Client: My target is a nucleotidyltransferase domain-containing protein from Bacteroidota, possibly just one domain of it, and my binder is a nanobody.

Target: MKEVDPYFQNGLEDLIQLCQELAIEELYFFGSAIDGRFKPGQSDLDVLVKTALSDISHIVPLSVGLRKIYGTPVDVFHSAWPLHPELAAYLLHNKVKVYPPKVKLAETTAPAVE

Starting design: QVQLVESGGGLVQAGGSLRLSCAASGATFSNYIITWFRQAPGKEREFVAAVNWSNGQTTYLPSVKGRFTISRDNAKNTVYLQMSSLKPEDTAVYYCGGGRIRSNGGWREADYWGQGTQVTVSS

Here is the predicted structure of the unmutated complex.
């Protein structure tokens, strides 16, 4: 089962704000952050980002901002960059979208309150 | 492994200019993104500017865009941060760091690389 490790839940509002400020279109977690193997203090946060421009204007501030939010090293991969073929194949089925967030409106009328 | 040394800091009046240097020793910046950070007393380290050594793409903290310019000199293996229209809030220790774009396609922020260089802007 692929789901975001509970460690990352307490930073979600800050993550959303960061992505809005940087004009991120989509942000995905992958690797140990989603497969039950995340170990605080040992594991890194792996993210795949999609933006309108495939340049460094978003990569550096995104990495810095996420490290500030979660206190873990962050590896950033851009969807438009050439990726190692094995990683590209892995990412077809092994990532979780965290931005924009998926809100289950039937359960709550004000998800930001929580 | 790249070792980076910052220099060029000092005391300057508001509205003034300084140029910081970040020199590599023992290595080249090939496939690196070189980043300037700053840290004021009691504050967390803040991103300032970065350059992709290979293709020259740059990015800036919005509050310094238009006042600061990051550039590179390939012959000297050095990155510069030209700071103009300086303000008291630019006062900080400035650090440069480098992160390699890795073979799997990922990039990671580097930890800061030394003692930094102090910039002090008087009002």
């Amino acid at each position: 089962m692929k789901e975001v490790d509970p460690y990352f839940q307490n930073g979600l509002e800050d993550l959303i704000q960061l992505c809005q400020e940087l004009a991120i279109e989509e942000l995905y977690f992958f690797g140990s952050a989603i497969d039950g193997r995340f170990k605080p203090g040992q594991s890194d946060l792996d993210v795949l980002v999609k933006t309108a421009l495939s340049d460094i204007s978003h990569i550096v501030p995104l990495s810095v901002g996420l490290r500030k939010i979660y206190g873990t090293p962050v590896d950033v991969f851009h969807s438009a960059w050439p990726l190692h073929p094995e990683l590209a194949a892995y990412l077809l089925h092994n990532k979780v979208k965290v931005y924009p967030p998926k809100v289950k409106l039937a359960e709550t009328t004000a998800p930001a309150v929580e | 492994q790249v070792q980076l040394v910052e220099s060029g800091g000092g005391l300057v009046q508001a509205g003034g200019s300084l140029r910081l240097s970040c020199a590599a020793s023992g290595a080249t910046f090939s496939n690196y993104i070189i980043t300037w950070f700053r840290q004021a007393p009691g504050k967390e380290r803040e991103f300032v500017a970065a350059v992709n050594w290979s293709n020259g793409q740059t990015t800036y903290l919005p509050s310094v865009k238009g006042r600061f310019t990051i550039s590179r000199d390939n012959a000297k293996n050095t990155v510069y941060l030209q700071m103009s229209s300086l303000k008291p809030e630019d006062t900080a220790v400035y650090y440069c760091g480098g992160g390699r774009i890795r073979s799997n396609g990922g990039w990671r922020e580097a930890d800061y690389w030394g003692q930094g260089t102090q910039v002090t802007v008087s009002s």

How does it sit?

Consultant: These structures and binding effects are all computed, so they may be mistaken. Numbering runs sequentially along each chain.

The nanobody's Ile33, Phe37, Phe47 and Ala50 cover a hydrophobic patch formed by target Ile56, Val60 and Val64. In CDR3, Trp107 lies against the target's helix and makes a backbone hydrogen bond with its Val76. Nearby, binder Arg102 and Arg108 pair with target aspartates, and binder Asp111 with target Arg67.

Client: What about Thr59 to His, Trp107 to Phe and Glu109 to Tyr? Thr59 contacts target Ile56 and Ser57, Trp107 meets Ile59, Val60 and Ser63, and Glu109 rests on Val64.

Consultant: Predicted affinity is essentially unchanged, so the starting design stays. His59 hydrogen-bonds to target His58, Phe107 adds Trp81 and Tyr109 adds Val60. Lost contacts, including Thr59's hydrogen bond to the Ser57 backbone, may offset these gains.

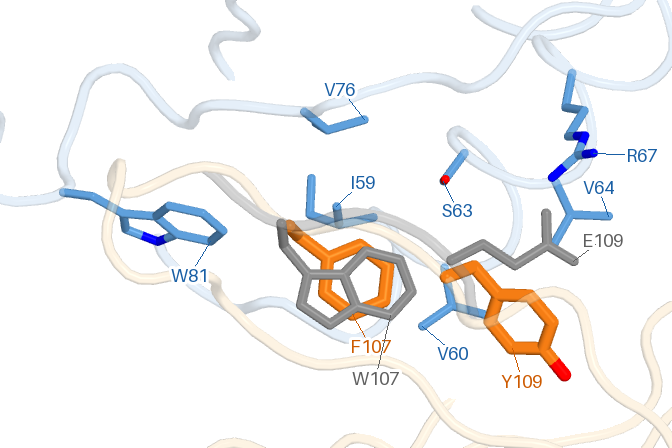
Trp107 to Phe and Glu109 to Tyr near target Val60, Val64 and Trp81, with old side chains gray, new ones orange and target residues blue. In every panel, a dashed line is a polar contact in that particular model; the description keeps to bonds found in a majority of the models.

Client: And Asn52 to Ser with Trp107 to Tyr? Asn52 leans on target Ile56, and Trp107 on the helix.

Consultant: Predicted affinity increases, making this the best design so far. Ser52 only grazes Ile56, while Tyr107 keeps the helix contacts and backbone bond and reaches target Trp81. A smaller ring may fit better, but Phe also reached Trp81, and neither edit is isolated.

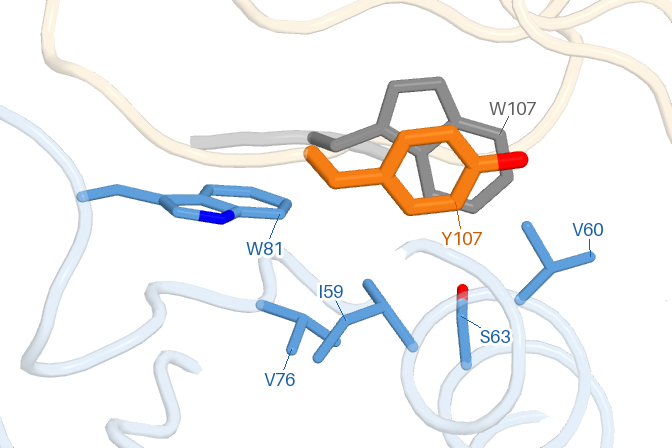
Trp107 to Tyr among target Ile59, Val60, Ser63, Val76 and Trp81.

Client: How about Gly105 to Pro and Gly106 to Ser? Both CDR3 glycines skim target Val76 and Phe77.

Consultant: There is a large decrease in predicted affinity, with no reliable binding arrangement. Glycine permits backbone angles that other residues, especially proline, resist, so the loop may lose its shape.

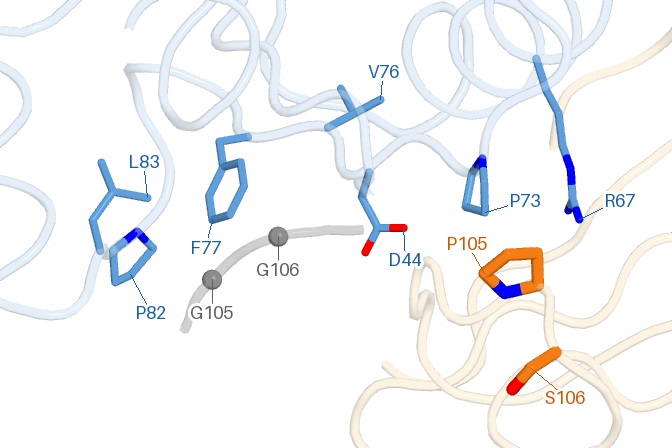
Gly105 to Pro and Gly106 to Ser, overlaid on the earlier pose near target Val76 and Phe77.

Client: Suppose Gly105 to Pro comes with Thr59 to Asp, where threonine contacts target Ile56 and Ser57?

Consultant: Predicted affinity decreases sharply again, and the nanobody's placement is uncertain. Suspicion falls on Pro105, which both candidates share.

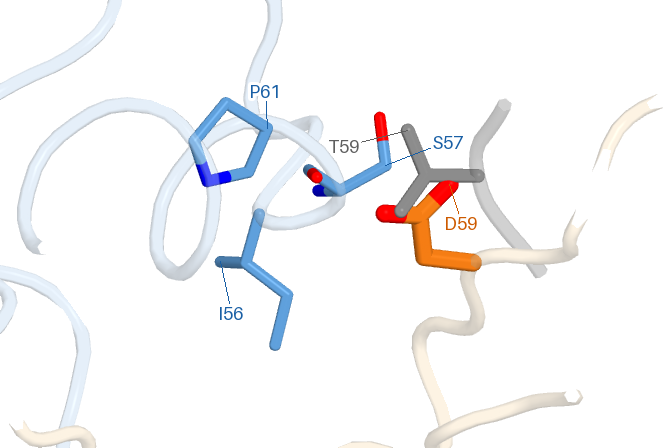
Thr59 to Asp beside target Ile56, Ser57 and Pro61.

Client: What of Ser52 to Glu and Tyr107 to Thr? Ser52 grazes target Ile56, while Tyr107 spans the helix and Trp81.

Consultant: This candidate's predicted affinity decreases greatly, leaving no dependable contacts to read. Threonine probably cannot fill the ring's space, and glutamate puts a charge beside a hydrophobic residue.

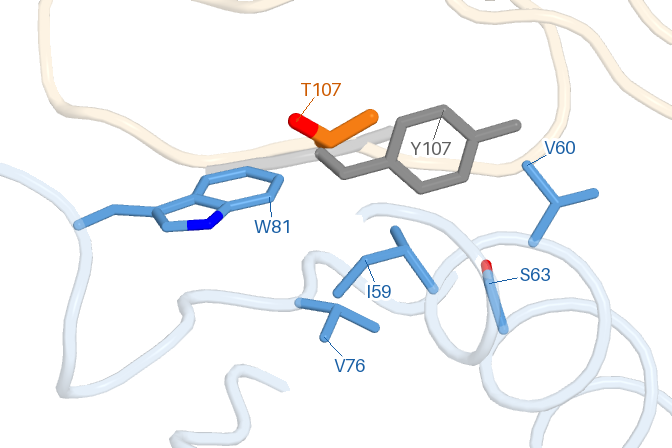
Tyr107 to Thr near target Ile59, Val60, Ser63 and Trp81.

Client: Take Val51 to Ile, Thr59 to Asp and Gly106 to Ser. Val51 brushes target Ile56, Thr59 contacts Ile56 and Ser57, and Gly106 skims Val76 and Phe77.

Consultant: Together they increase predicted affinity, and all three carry forward. Asp59 hydrogen-bonds to the backbone of target His58, Ser106 settles against Asp75 and Phe77, and Ile51 stays marginal. Small polar side chains seem to suit 59 and 106, though the credit cannot be divided. Their acceptance here further implicates Pro105 in the earlier losses.

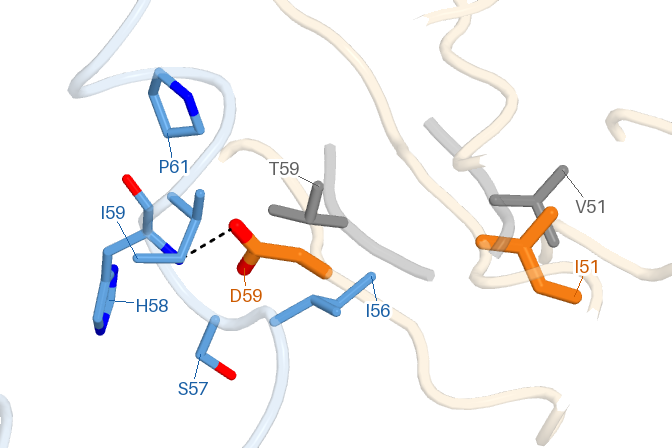
Thr59 to Asp and Val51 to Ile near target Ile56, Ser57 and His58.

Client: And Ala50 to Gln with Ile101 to Thr? Ala50 now lightly touches target Ile56 and Val60, and Ile101 rests on Trp81.

Consultant: Predicted affinity decreases steeply, without a trustworthy model of the complex. Glutamine may crowd the hydrophobic patch, while threonine offers Trp81 less nonpolar surface.

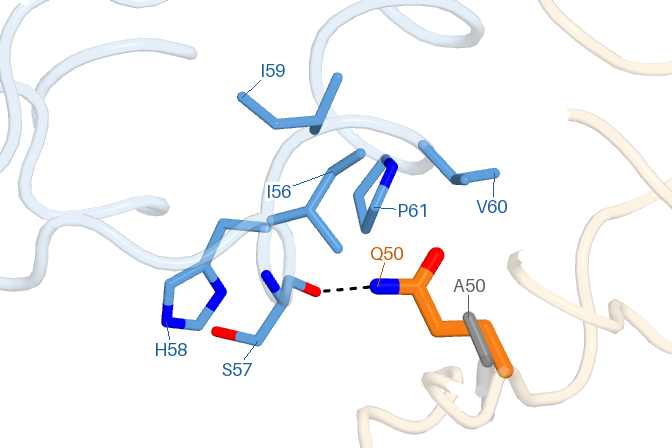
Ala50 to Gln facing target Ile56 and Val60.

Client: How do Thr58 to Tyr and Tyr107 to Met fare? Thr58 skims target Ile56 and Ser57, and Tyr107 covers Ile59, Val60, Ser63 and Trp81.

Consultant: They decrease predicted affinity. Met107 keeps Ile59, Trp81 and the backbone bond but gives up Val60 and Ser63, suggesting that a flat ring covers the helix better. Tyr58 makes little contact, and binder Asp59 loses its hydrogen bond, which could also matter.

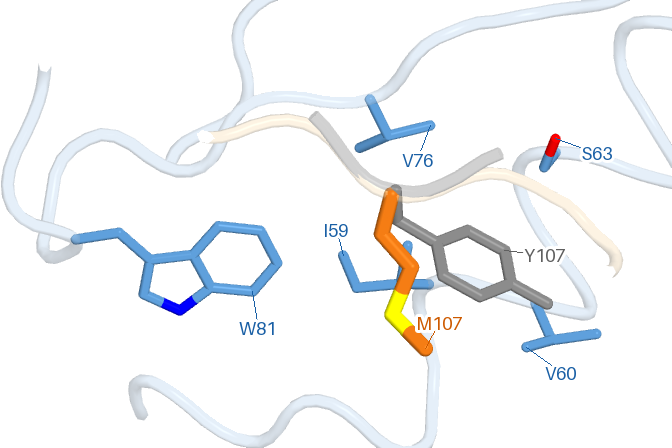
Tyr107 to Met among target Ile59, Val60, Ser63 and Trp81.

Client: What about Asp59 to Arg and Asn104 to Leu? Asp59 bonds to the target's His58 backbone, and Asn104 lies on Phe77.

Consultant: The decrease in predicted affinity is large, and no clear pose emerges. Arginine's side chain cannot accept a hydrogen bond as aspartate's can, although Leu104 might also disturb CDR3.

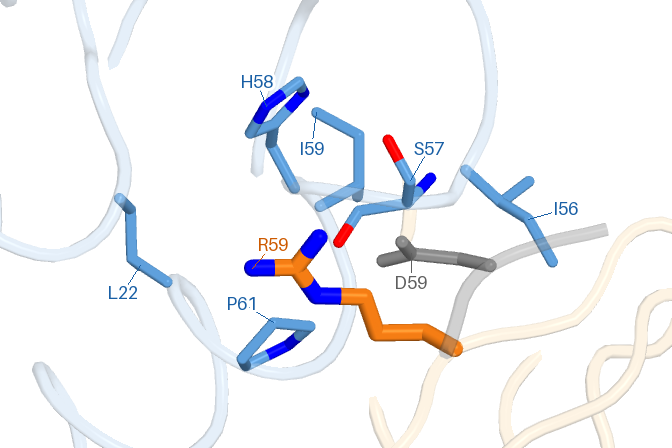
Asp59 to Arg near target Ser57 and His58.

Client: And Ile51 to Val with Ala110 to Thr? Ile51 only brushes target Ile56, and Ala110 has no lasting contact.

Consultant: Predicted affinity increases, so this becomes the best design so far. Val51 remains marginal and Thr110 makes no consistent contact, so the contacts do not explain the gain. Restoring valine does suggest that Ile51 was unnecessary.

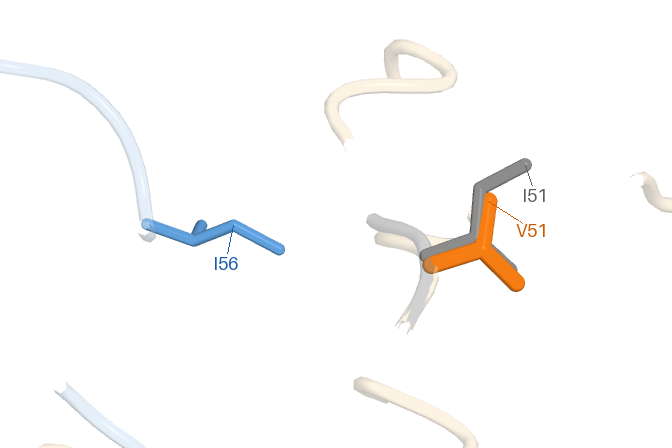
Ile51 to Val beside target Ile56.

Client: Consider Gly105 to Phe and Asp111 to Gln. Gly105 skims target Val76, Phe77 and Trp81, and Asp111 pairs with Arg67.

Consultant: Predicted affinity decreases substantially. Phe105 reaches target Pro82, but the nanobody shifts, Gln111 loses the salt bridge, and binder Gln57 loses a hydrogen bond to the target's Ile56 backbone. Both added bulk and lost charge are plausible causes.

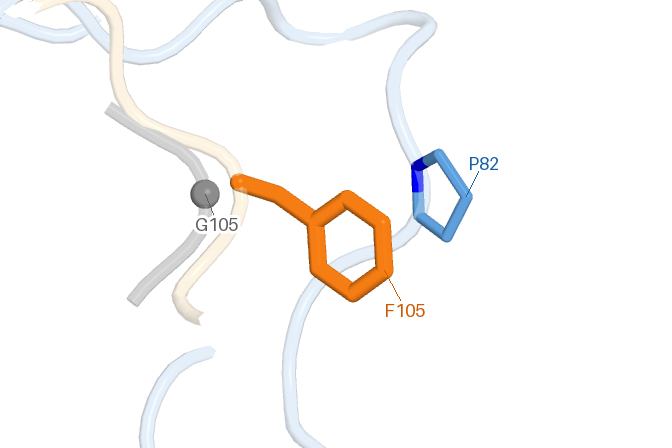
Gly105 to Phe beside target Pro82.

Client: What happens with Ala50 to Ser and Arg108 to Pro? Ala50 borders target Ile56 and Val60, while Arg108 bridges Asp44 and Asp75 and touches Pro73.

Consultant: A large decrease in predicted affinity follows, with the binding mode unresolved. Proline cannot form those salt bridges and may distort the backbone next to Tyr107. The milder Ser50 cannot be judged separately.

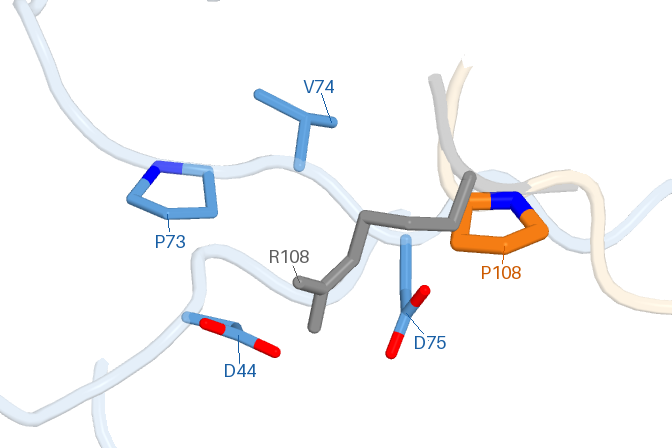
Arg108 to Pro near target Asp44, Pro73 and Asp75.

Client: How about Ile33 to Leu and Asn104 to Gly? They rest on target Ile56 and Phe77, respectively.

Consultant: Predicted affinity decreases a great deal. Leu33 adds target Val60, but Gly104 scarcely reaches Phe77. Binder Gln57 also loses its hydrogen bond, and Glu109 leaves target Val64. Glycine may loosen CDR3, or leucine may alter the fit.

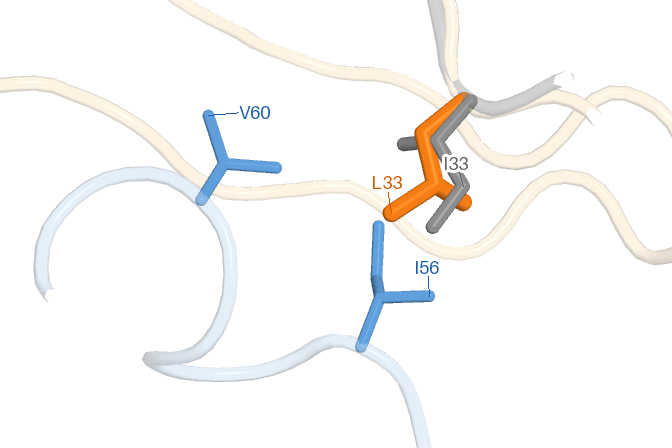
Ile33 to Leu against target Ile56 and Val60.

Client: And Asp59 to Ser, Gly105 to Leu and Tyr107 to Asn? Asp59 holds the target's His58 backbone, Gly105 skims Phe77 and its neighbors, and Tyr107 covers the helix.

Consultant: Here predicted affinity decreases sharply, and the docking is unreliable. Losing the ring, crowding the loop or weakening the hydrogen bond could each contribute.

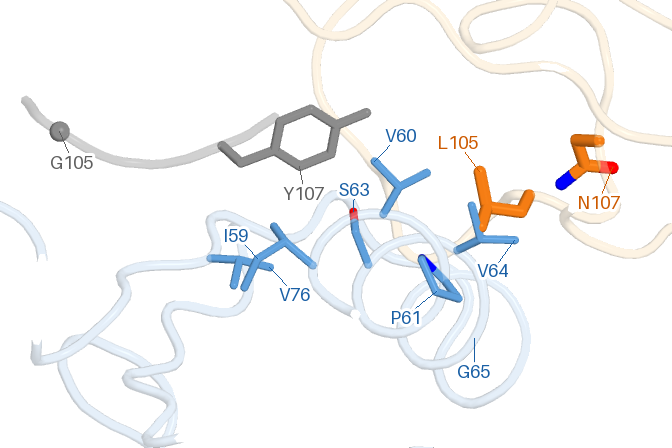
Tyr107 to Asn and Gly105 to Leu, overlaid on the earlier pose near target Val60, Ser63 and Val76.

Client: What if Asp59 to Arg joins Gly105 to Arg, at those same sites by target His58 and Phe77?

Consultant: The pair greatly decreases predicted affinity and yields no settled pose. Long, charged side chains may not fit either place, though each position has only suffered alongside other edits.

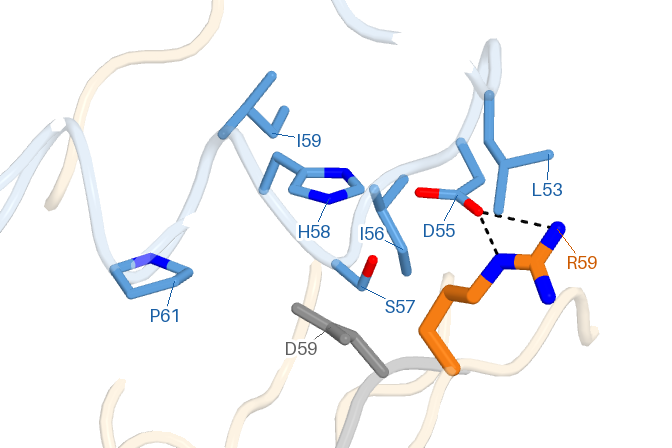
Asp59 to Arg near target Ile56, Ser57 and His58.

Client: And Ala50 to Lys with Tyr107 to Asp? Ala50 borders target Ile56 and Val60, and Tyr107 meets Ile59, Val60 and Ser63.

Consultant: Predicted affinity shows a steep decrease, with no credible complex. Both edits bring charge to a largely nonpolar surface, where shedding water is probably costly.

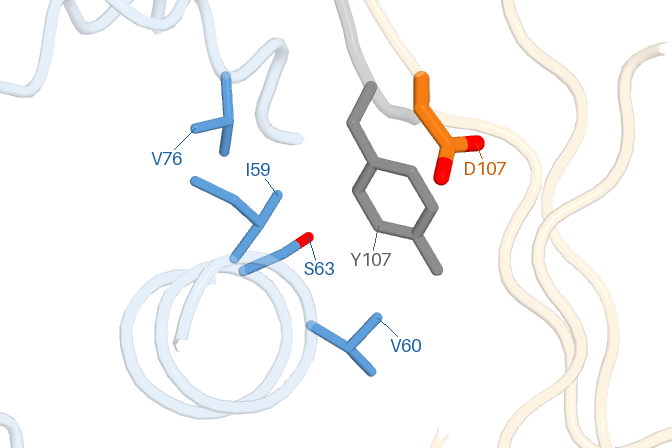
Tyr107 to Asp, overlaid on the earlier pose by target Ile59, Val60 and Ser63.

Client: What about Ile33 to Gln and Ala50 to Tyr? Ile33 rests on target Ile56, and Ala50 grazes Ile56 and Val60.

Consultant: They bring a large decrease in predicted affinity, and the placement is doubtful. Glutamine is a poor partner for isoleucine, and tyrosine may overfill the space at 50.

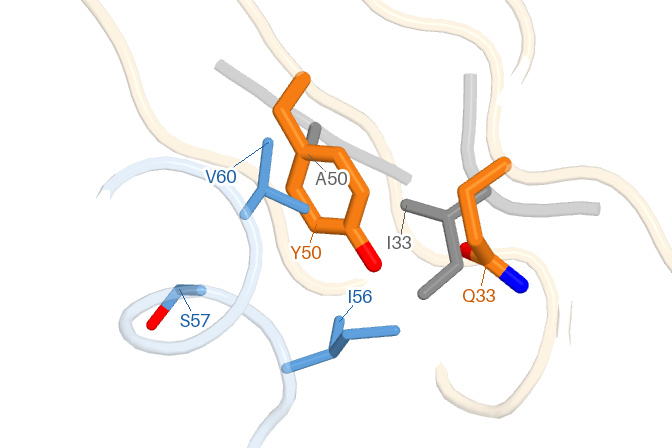
Ala50 to Tyr and Ile33 to Gln near target Ile56 and Val60.

Client: And Ile101 to Lys, Arg102 to Leu and Gly105 to Asp? Ile101 contacts target Trp81, Arg102 pairs with Asp75, and Gly105 skims Val76, Phe77 and Trp81.

Consultant: Predicted affinity decreases heavily, with no convincing pose. Leucine cannot keep the salt bridge, and the new charges probably sit poorly beside the target's aromatic rings.

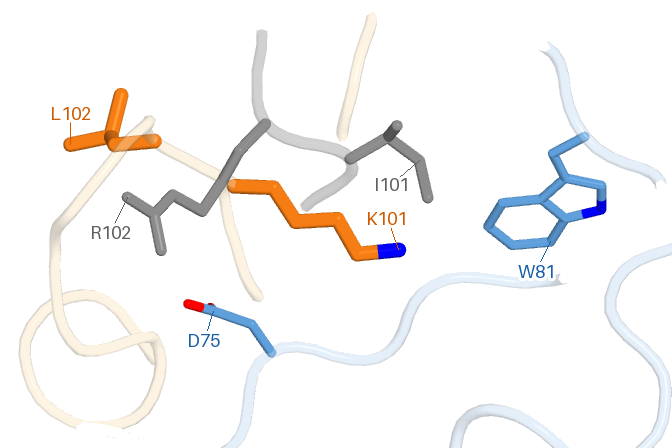
Ile101 to Lys and Arg102 to Leu, overlaid on the earlier pose near target Asp75 and Trp81.

Client: Which design is best overall?

Consultant: The one combining Asn52 to Ser, Thr59 to Asp, Gly106 to Ser, Trp107 to Tyr and Ala110 to Thr. Its interface is confidently modelled, and predicted affinity increases greatly over the start.

Final design: QVQLVESGGGLVQAGGSLRLSCAASGATFSNYIITWFRQAPGKEREFVAAVSWSNGQTDYLPSVKGRFTISRDNAKNTVYLQMSSLKPEDTAVYYCGGGRIRSNGSYRETDYWGQGTQVTVSS

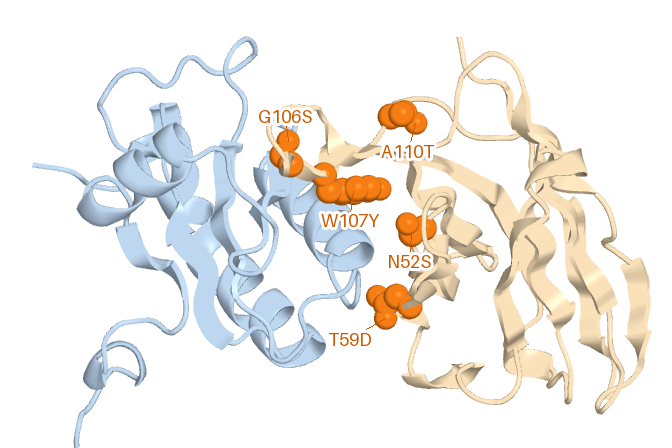
The final complex, with the target pale blue, the binder pale orange and side chains that differ from the start as orange spheres.

Client: So what does this target want from a binder?

Consultant: The predictions favor hydrophobic cover for target Ile56, Val60 and Val64, supplied by binder Ile33, Phe37 and Phe47, with small residues at 50 and 52. They favor an aromatic ring at 107, lying on the helix while its backbone bonds to target Val76. Binder Ile101 and Asn104 meet target Trp81 and Phe77, with glycine preferred at 105 and serine fitting at 106.

Around that core, they favor hydrogen bonds from binder Gln57 and Asp59 to the target's backbone, and matched charges. Binder Arg102 and Arg108 face the target's Asp75 and Asp44 patch, Glu109 and Asp111 face Arg67, and Glu44 faces Lys68.

They disfavor proline or bulk at 105, large side chains at 50, arginine at 59, nonaromatic residues at 107, charge on the hydrophobic patch and removal of the CDR3 salt bridges. Because the edits come in groups, each preference is an inference.